The starting design was a nanobody modelled against a VHS domain-containing protein from Rhabditida, with its binding loops and part of its framework lying across a largely helical surface. The effects described here were all scored from predicted structures, and none has been confirmed by experiment.

Target sequence: MPIFGEAPSPYDETVEKVTAETCTTENWTLILDICDRVIADQNKGAKLCLLSVKKRLNHRDPHVVLLALSLLDSLWSNCGVAFRREVSSREFSQELSFKATHVSWEHFIDMR

Starting nanobody: EVQLVESGGGLVQAGGSLRLSCVASGITIGNHIMAWYRQPPGNERDWVATILAGLGFAADSVKGRFTVSRDNAKNTLYLQMNSLEPEDTATYYCWDLRNRIWGQGTLVTVSS

Modelled complex:
């Protein structure tokens, strides 16, 4: 029994799959499937999906965190207004602000 | 060909406002993580603000004064700069994480 674990979410497996450190491209089939599930569960889907994304944002591997940020951006664009409203909620946006201000954006800069 | 082109820079007195634009061509930026950076004369390039999942996050030095936003219909990223100070003088660059490309920059000079 995890003392320090996050609560389980039905989105965990799929979100982990699309944010695996071995991913090199977006898996649009899985992303759109996530969006369909979120839309179908109007009252809970966005929050449960964001619970899974939040776990990946808290991963120790910066590459996983980057993939989770990219996934969040894709879901925001594709998963409807209920998802966008939930991302913009005070609860989630405060956590995202902390991550955005403490991520070393230098890891994302192309030094060409 | 893929390009980011910044505009809107210029000379402004302290306390003034400017809005910078970054127009993308050859790509659609609607779900991209994008950022503004600035390079003060003789210094390294510094992070200013990031747009992520429709939300804007800004560096502490500009928080409350600068707002990043995006208009997907115009394929354009904006930086609204208010209450400008001489220390904001820099060349401002638009950056797109997904394609790892920079714009050419637009110069902002803030005079006393």
């Amino acid at each position: 029994m995890p003392i320090f674990g996050e609560a389980p979410s039905p989105y965990d497996e799929t979100v982990e799959k699309v944010t695996a450190e071995t991913c090199t491209t977006e898996n649009w089939t899985l992303i759109l499937d996530i969006c369909d599930r979120v839309i179908a569960d109007q009252n809970k889907g966005a929050k449960l999906c964001l619970l899974s994304v939040k776990k990946r944002l808290n991963h120790r591997d910066p590459h996983v965190v980057l993939l989770a940020l990219s996934l969040l951006d894709s879901l925001w664009s594709n998963c409807g207004v209920a998802f966008r409203r939930e991302v913009s909620s005070r609860e989630f946006s405060q956590e995202l602000s902390f991550k955005a201000t403490h991520v070393s954006w230098e890891h994302f800069i192309d030094m060409r | 060909e893929v390009q980011l082109v910044e505009s809107g820079g210029g000379l402004v007195q302290a306390g003034g406002s400017l809005r910078l634009s970054c127009v993308a061509s050859g790509i659609t930026i609607g779900n991209h993580i994008m950022a503004w950076y600035r390079q003060p004369p003789g210094n390294e390039r510094d992070w200013v603000a990031t747009i992520l999942a429709g939300l804007g996050f800004a560096a502490d030095s500009v928080k409350g004064r600068f707002t990043v936003s995006r208009d997907n219909a115009k394929n354009t990223l904006y930086l609204q700069m208010n209450s400008l100070e001489p220390e904001d003088t820099a060349t401002y660059y638009c950056w797109d994480l997904r394609n790892r490309i920079w714009g050419q920059g637009t110069l902002v000079t803030v005079s006393s």

Residues are numbered sequentially along each chain, not by an antibody scheme. In CDR1, Ile33 lay against the target's Leu69, Asp73 and Trp105. CDR2 covered a mostly hydrophobic stretch including the target's Leu72, Trp76, Val87 and Leu96, while CDR3 and the framework met its Phe108 and Ile109. All mutations below were in the nanobody.

The first variant had leucine in place of Ile33, whose backbone also hydrogen-bonded to the target's Asp73, and tryptophan in place of Leu52, which touched the target's Leu69 and Leu96. It ranked lower. No reliable pose emerged, possibly because the indole was too large for the space between those leucines.

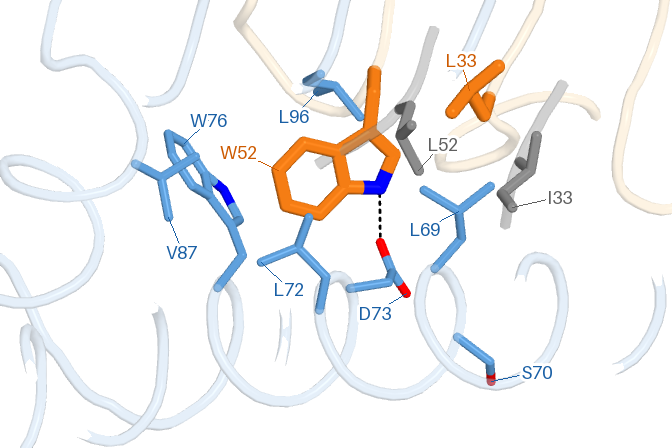
Tryptophan 52 and leucine 33 near the target's Leu69, Asp73 and Leu96, with old side chains gray, new ones orange and target residues blue. Each close-up shows one of several predicted models, with close polar atoms joined by dashes; the description keeps to bonds found in a majority of the models.

Threonine in place of Asn31, which grazed the target's Asp73 and Ser77, came with lysine in place of Arg98, which formed a salt bridge with the target's Glu26. The pair was predicted to be tolerated, without gain. Thr31 hydrogen-bonded to Asp73 and Ser77, but the salt bridge and Ile33's backbone bond disappeared, so gains and losses may have cancelled.

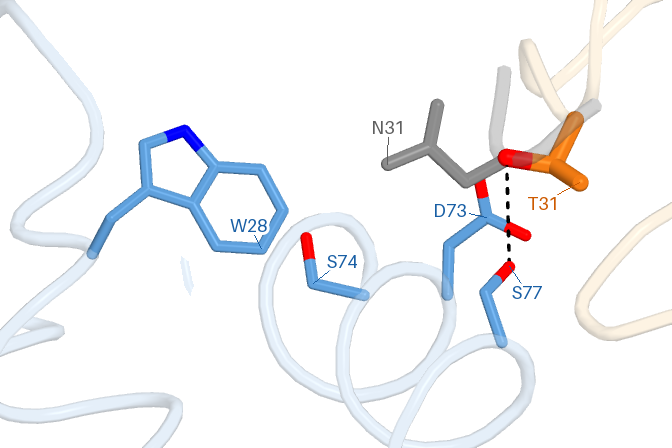
Threonine 31 beside the target's Asp73, Ser74 and Ser77.

Next came glutamine in place of Asn31, phenylalanine in place of Leu55, which rested on the target's Val87 and Ser88, and aspartate in place of Arg100, which brushed the target's Arg112. This variant underperformed in silico. Its placement was uncertain, and no single mutation could be blamed.

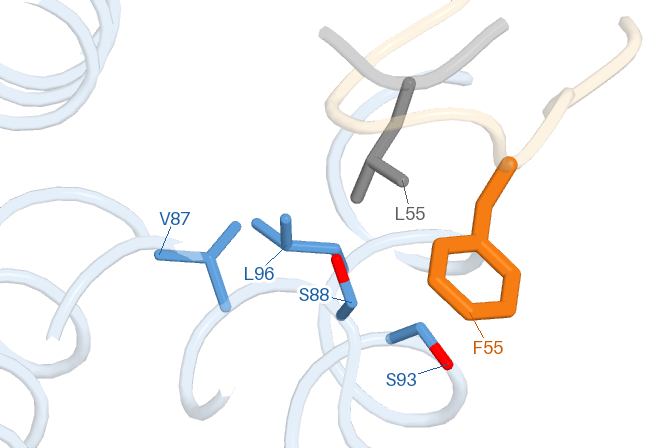
Phenylalanine 55 near the target's Val87, Ser88 and Leu96.

The same lightly engaged positions then received aspartate in place of Asn31 and threonine in place of Arg100. The ranking hardly moved. Asp31 remained marginal and Thr100 leaned on the target's Arg112, suggesting that neither original side chain was essential.

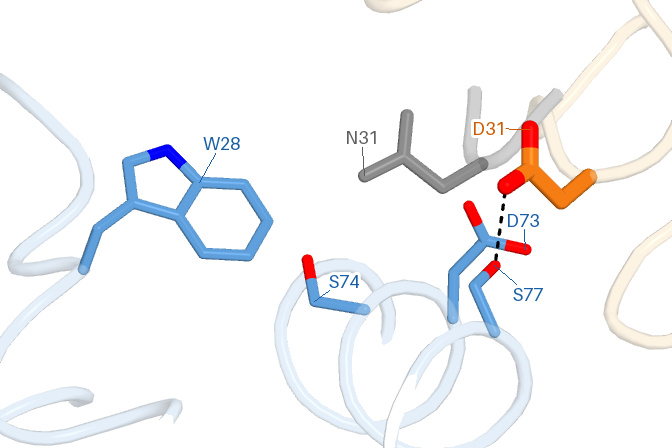
Aspartate 31 near the target's Asp73 and Ser77.

Arginine in place of Gly30, which scarcely reached the target's Ser77, was tried alone. It ranked higher and became the best design so far. The arginine found no stable partner, while framework Trp47 gained the target's Thr101 and Leu97 lost the target's Phe108. These contacts do not readily explain the gain.

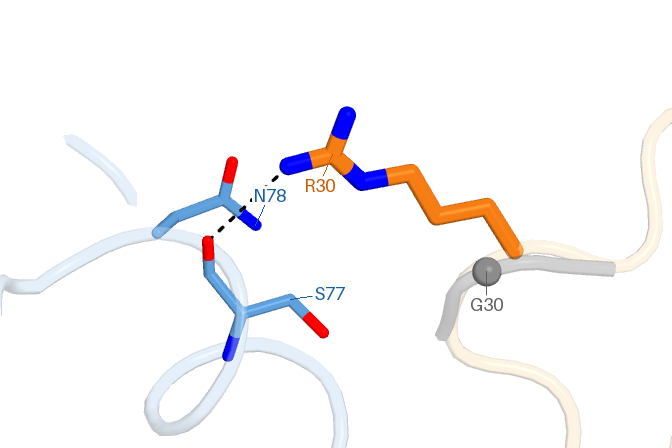
Arginine 30 near the target's Ser77 and Asn78.

With Arg30 retained, isoleucine was put in place of both Gly54, at the edge of the target's Trp76, and Leu97, which touched the target's Leu66. The combination was predicted to be severely damaging, and no dependable complex formed. Glycine allows backbone angles that isoleucine resists, so the CDR2 turn may have been strained, although the other mutation could have contributed.

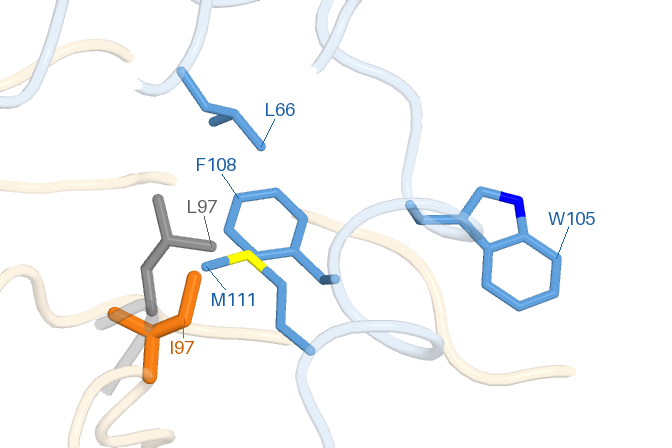
Isoleucine 97 among the target's Leu66, Trp105, Phe108 and Met111.

Another variant carried threonine in place of Ile33, isoleucine in place of Leu55 and tryptophan in place of Phe57. The old residues had, respectively, touched the target's Leu69 and Trp105, skimmed its Val87, and covered its Leu96, Ser97 and Ala100. The variant ranked lower and lacked a credible pose, perhaps from disturbing several hydrophobic contacts at once.

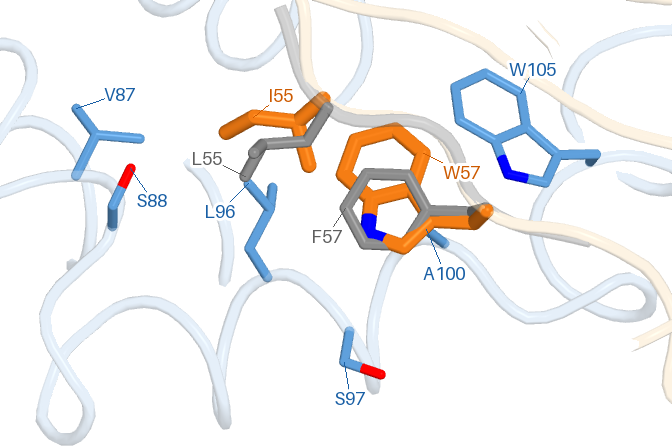
Tryptophan 57 and isoleucine 55, laid onto the earlier design's pose, near the target's Val87, Leu96 and Ala100.

Glutamine in place of Asn31, by now hydrogen-bonded to the target's Ser77, accompanied serine in place of Leu52, which met the target's Leu69, Asp73 and Leu96. This pair underperformed badly in silico. The model could not settle on a pose; a small polar serine would plausibly leave the target's leucines poorly covered.

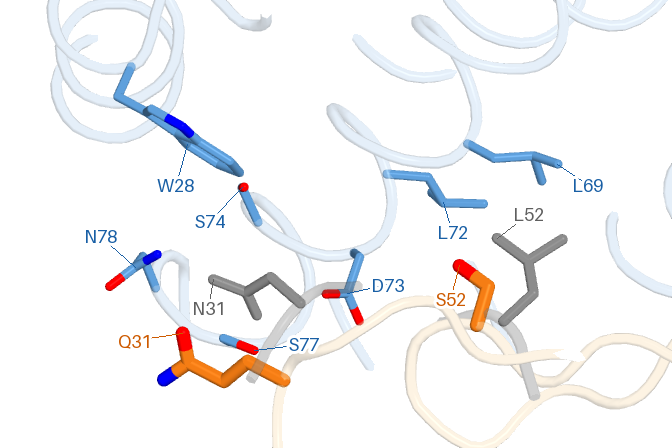
Serine 52 and glutamine 31 near the target's Leu69, Asp73 and Ser77.

Leucine in place of Ile33 and isoleucine in place of Leu52, both neighbors of the target's Leu69, were combined with asparagine in place of Arg98, which no longer had a steady partner. The set was predicted to be advantageous, and all three were kept. The pose shifted: Leu33 preserved the contacts with the target's Leu69 and Trp105, Ile52 reached its Leu69, Leu96 and Ala100, and Asn98 grazed its Leu66. Reshaping the aliphatic side chains without changing their size may have improved the fit. Leu33's presence also pointed to Trp52 as the first variant's likelier problem.

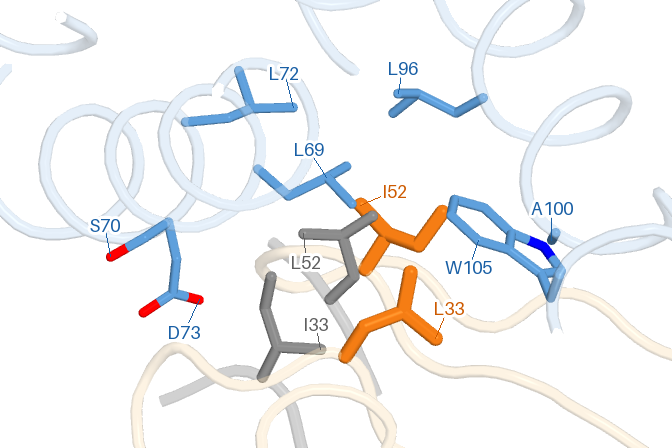
Isoleucine 52 and leucine 33 against the target's Leu69, Leu96, Ala100 and Trp105.

Tryptophan in place of Phe57, still on the target's Leu96, Ser97 and Ala100, was then tested by itself. It ranked far lower. The indole kept those partners, but Ile52 lost Leu96, as though the larger ring had levered its neighbor away.

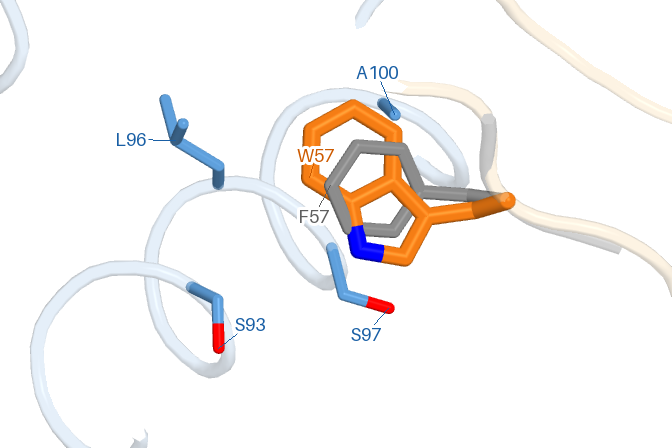
Tryptophan 57 over the target's Leu96, Ser97 and Ala100.

Threonine in place of Ala53 enlarged a residue nestled against the target's Leu72, Asp73 and Trp76. The change was predicted to be damaging. Thr53 touched the same residues, yet Ile52 again lost the target's Leu96, and a salt bridge from the nanobody to Asp73 vanished. The site probably had little room beyond a methyl group.

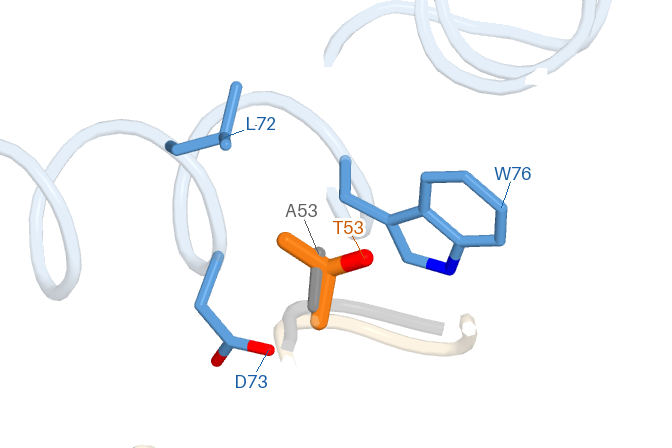
Threonine 53 beside the target's Leu72, Asp73 and Trp76.

Glycine in place of Asn31 removed a side chain that now hydrogen-bonded to the target's Glu26 and Ser70 and touched its Asp73. With it came asparagine in place of Arg100, which lay on the target's Arg112. Together they outperformed the best design so far in silico and were carried forward. Gly31 bonded to Asp73 through its backbone, and Asn100 just reached the target's Ile109. A closer backbone approach or relief of repulsion between the arginines could have helped.

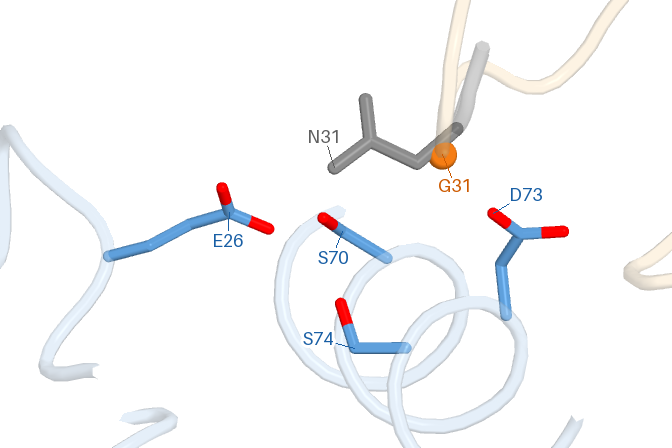
Glycine 31 near the target's Glu26, Ser70 and Asp73.

Isoleucine in place of Gly54, which skirted the target's Asp73 and Trp76, was paired with threonine in place of Leu55, which packed against the target's Trp76, Val87 and Ser88. The ranking fell sharply, and no trustworthy pose remained. Both Ile54 variants had now fared alike, consistent with a turn needing glycine, though the shorter, more polar Thr55 may also have cost packing.

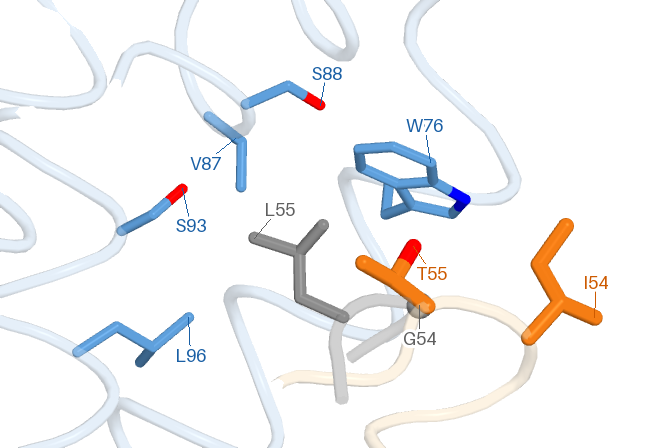
Threonine 55 and isoleucine 54 near the target's Trp76, Val87 and Ser88.

Tyrosine in place of Arg30, tyrosine in place of Phe57 and arginine in place of Asn98 came next. Arg30 had brushed the target's Asp73, Phe57 had covered its Leu96, Ser97 and Ala100, and Asn98 had grazed its Leu66. The variant ranked much lower. In a shifted pose, Tyr30 touched the target's Ser77, Tyr57 kept its partners, and Arg98 formed a salt bridge with the target's Glu26, but Leu55 lost the target's Val87. The polar gains apparently could not offset a poorer CDR2 fit.

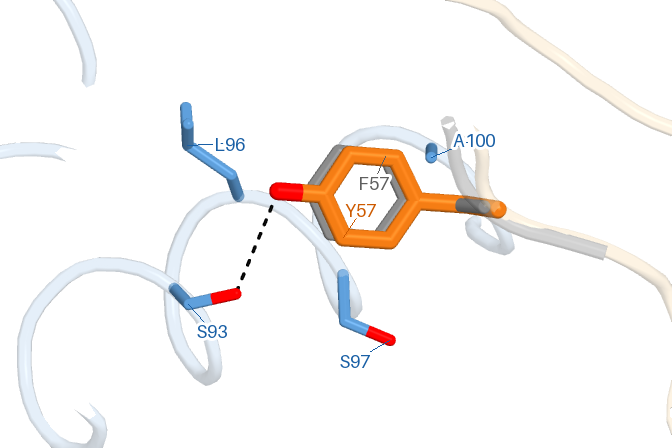
Tyrosine 57 over the target's Ser93, Leu96, Ser97 and Ala100.

Tyrosine in place of Trp95 altered the ring resting on the target's Ile109. It was predicted to be tolerated but brought no benefit, and tryptophan stayed. Tyr95 held the same contact, so either aromatic seemed adequate.

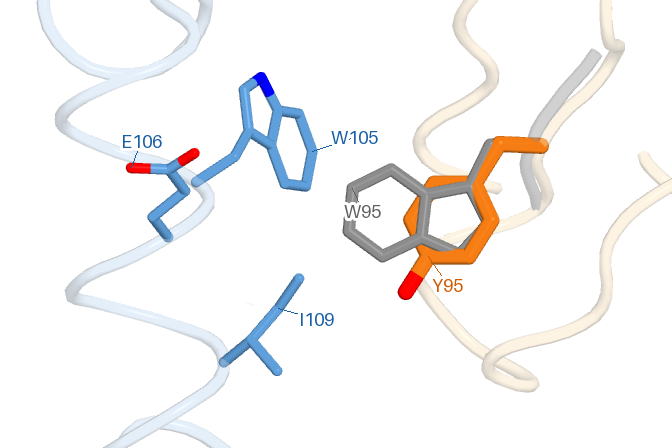
Tyrosine 95 near the target's Trp105 and Ile109.

Phenylalanine in place of Leu97, which packed against the target's Trp105 and Ile109, was joined by threonine in place of Asn100, still on the fringe of Ile109. This variant outperformed the best design so far by a wide margin in silico. Phe97 kept both partners and added the target's Met111, while Leu33, Tyr37 and Ile52 gained the target's Leu66, Met111 and Lys99, respectively. Since Thr100 stayed peripheral, the ring filling a hydrophobic hollow was the likelier cause, though it was never tested alone.

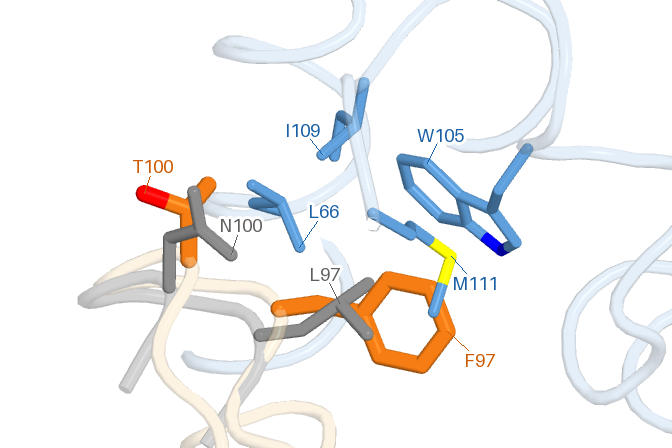
Phenylalanine 97 and threonine 100, with the target's Trp105, Ile109 and Met111.

That variant was the best overall, ranking far above the start with a confidently predicted interface. It carried Arg30, Gly31, Leu33, Ile52, Phe97, Asn98 and Thr100.

Final nanobody: EVQLVESGGGLVQAGGSLRLSCVASGITIRGHLMAWYRQPPGNERDWVATIIAGLGFAADSVKGRFTVSRDNAKNTLYLQMNSLEPEDTATYYCWDFNNTIWGQGTLVTVSS

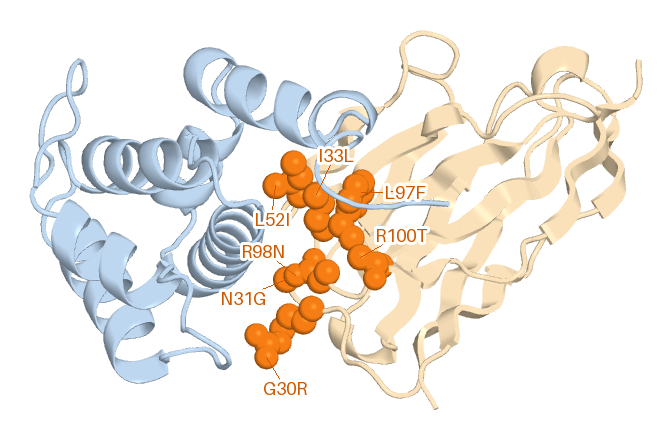
The final complex, with the target pale blue, the nanobody pale orange and side chains that differ from the start as orange spheres.

For this target, the predictions favor closely fitted hydrophobic side chains. Medium aliphatic residues at nanobody positions 33 and 52 cover the target's Leu69, Ala53 fits beside its Leu72 and Trp76, Leu55 covers its Val87, and Phe57 lies over its Leu96 and Ala100. Aromatics at 95 and 97, supported by framework Tyr37 and Trp102, engage the patch around the target's Met111, with Phe97 also reaching Trp105 and Ile109. At the polar rim, the favored arrangement has Gly31's backbone bonded to the target's Asp73 and Arg30 paired with its Glu26, a salt bridge that appeared only late.

The clearest things to avoid are extra bulk at positions 53 and 57. Variants that replaced Gly54 or Leu55, or put tryptophan or serine at 52, also ranked lower, though always with other mutations present. New hydrogen bonds and salt bridges did not reliably raise the ranking, so the predictions favor preserving the CDR2 fit over adding them.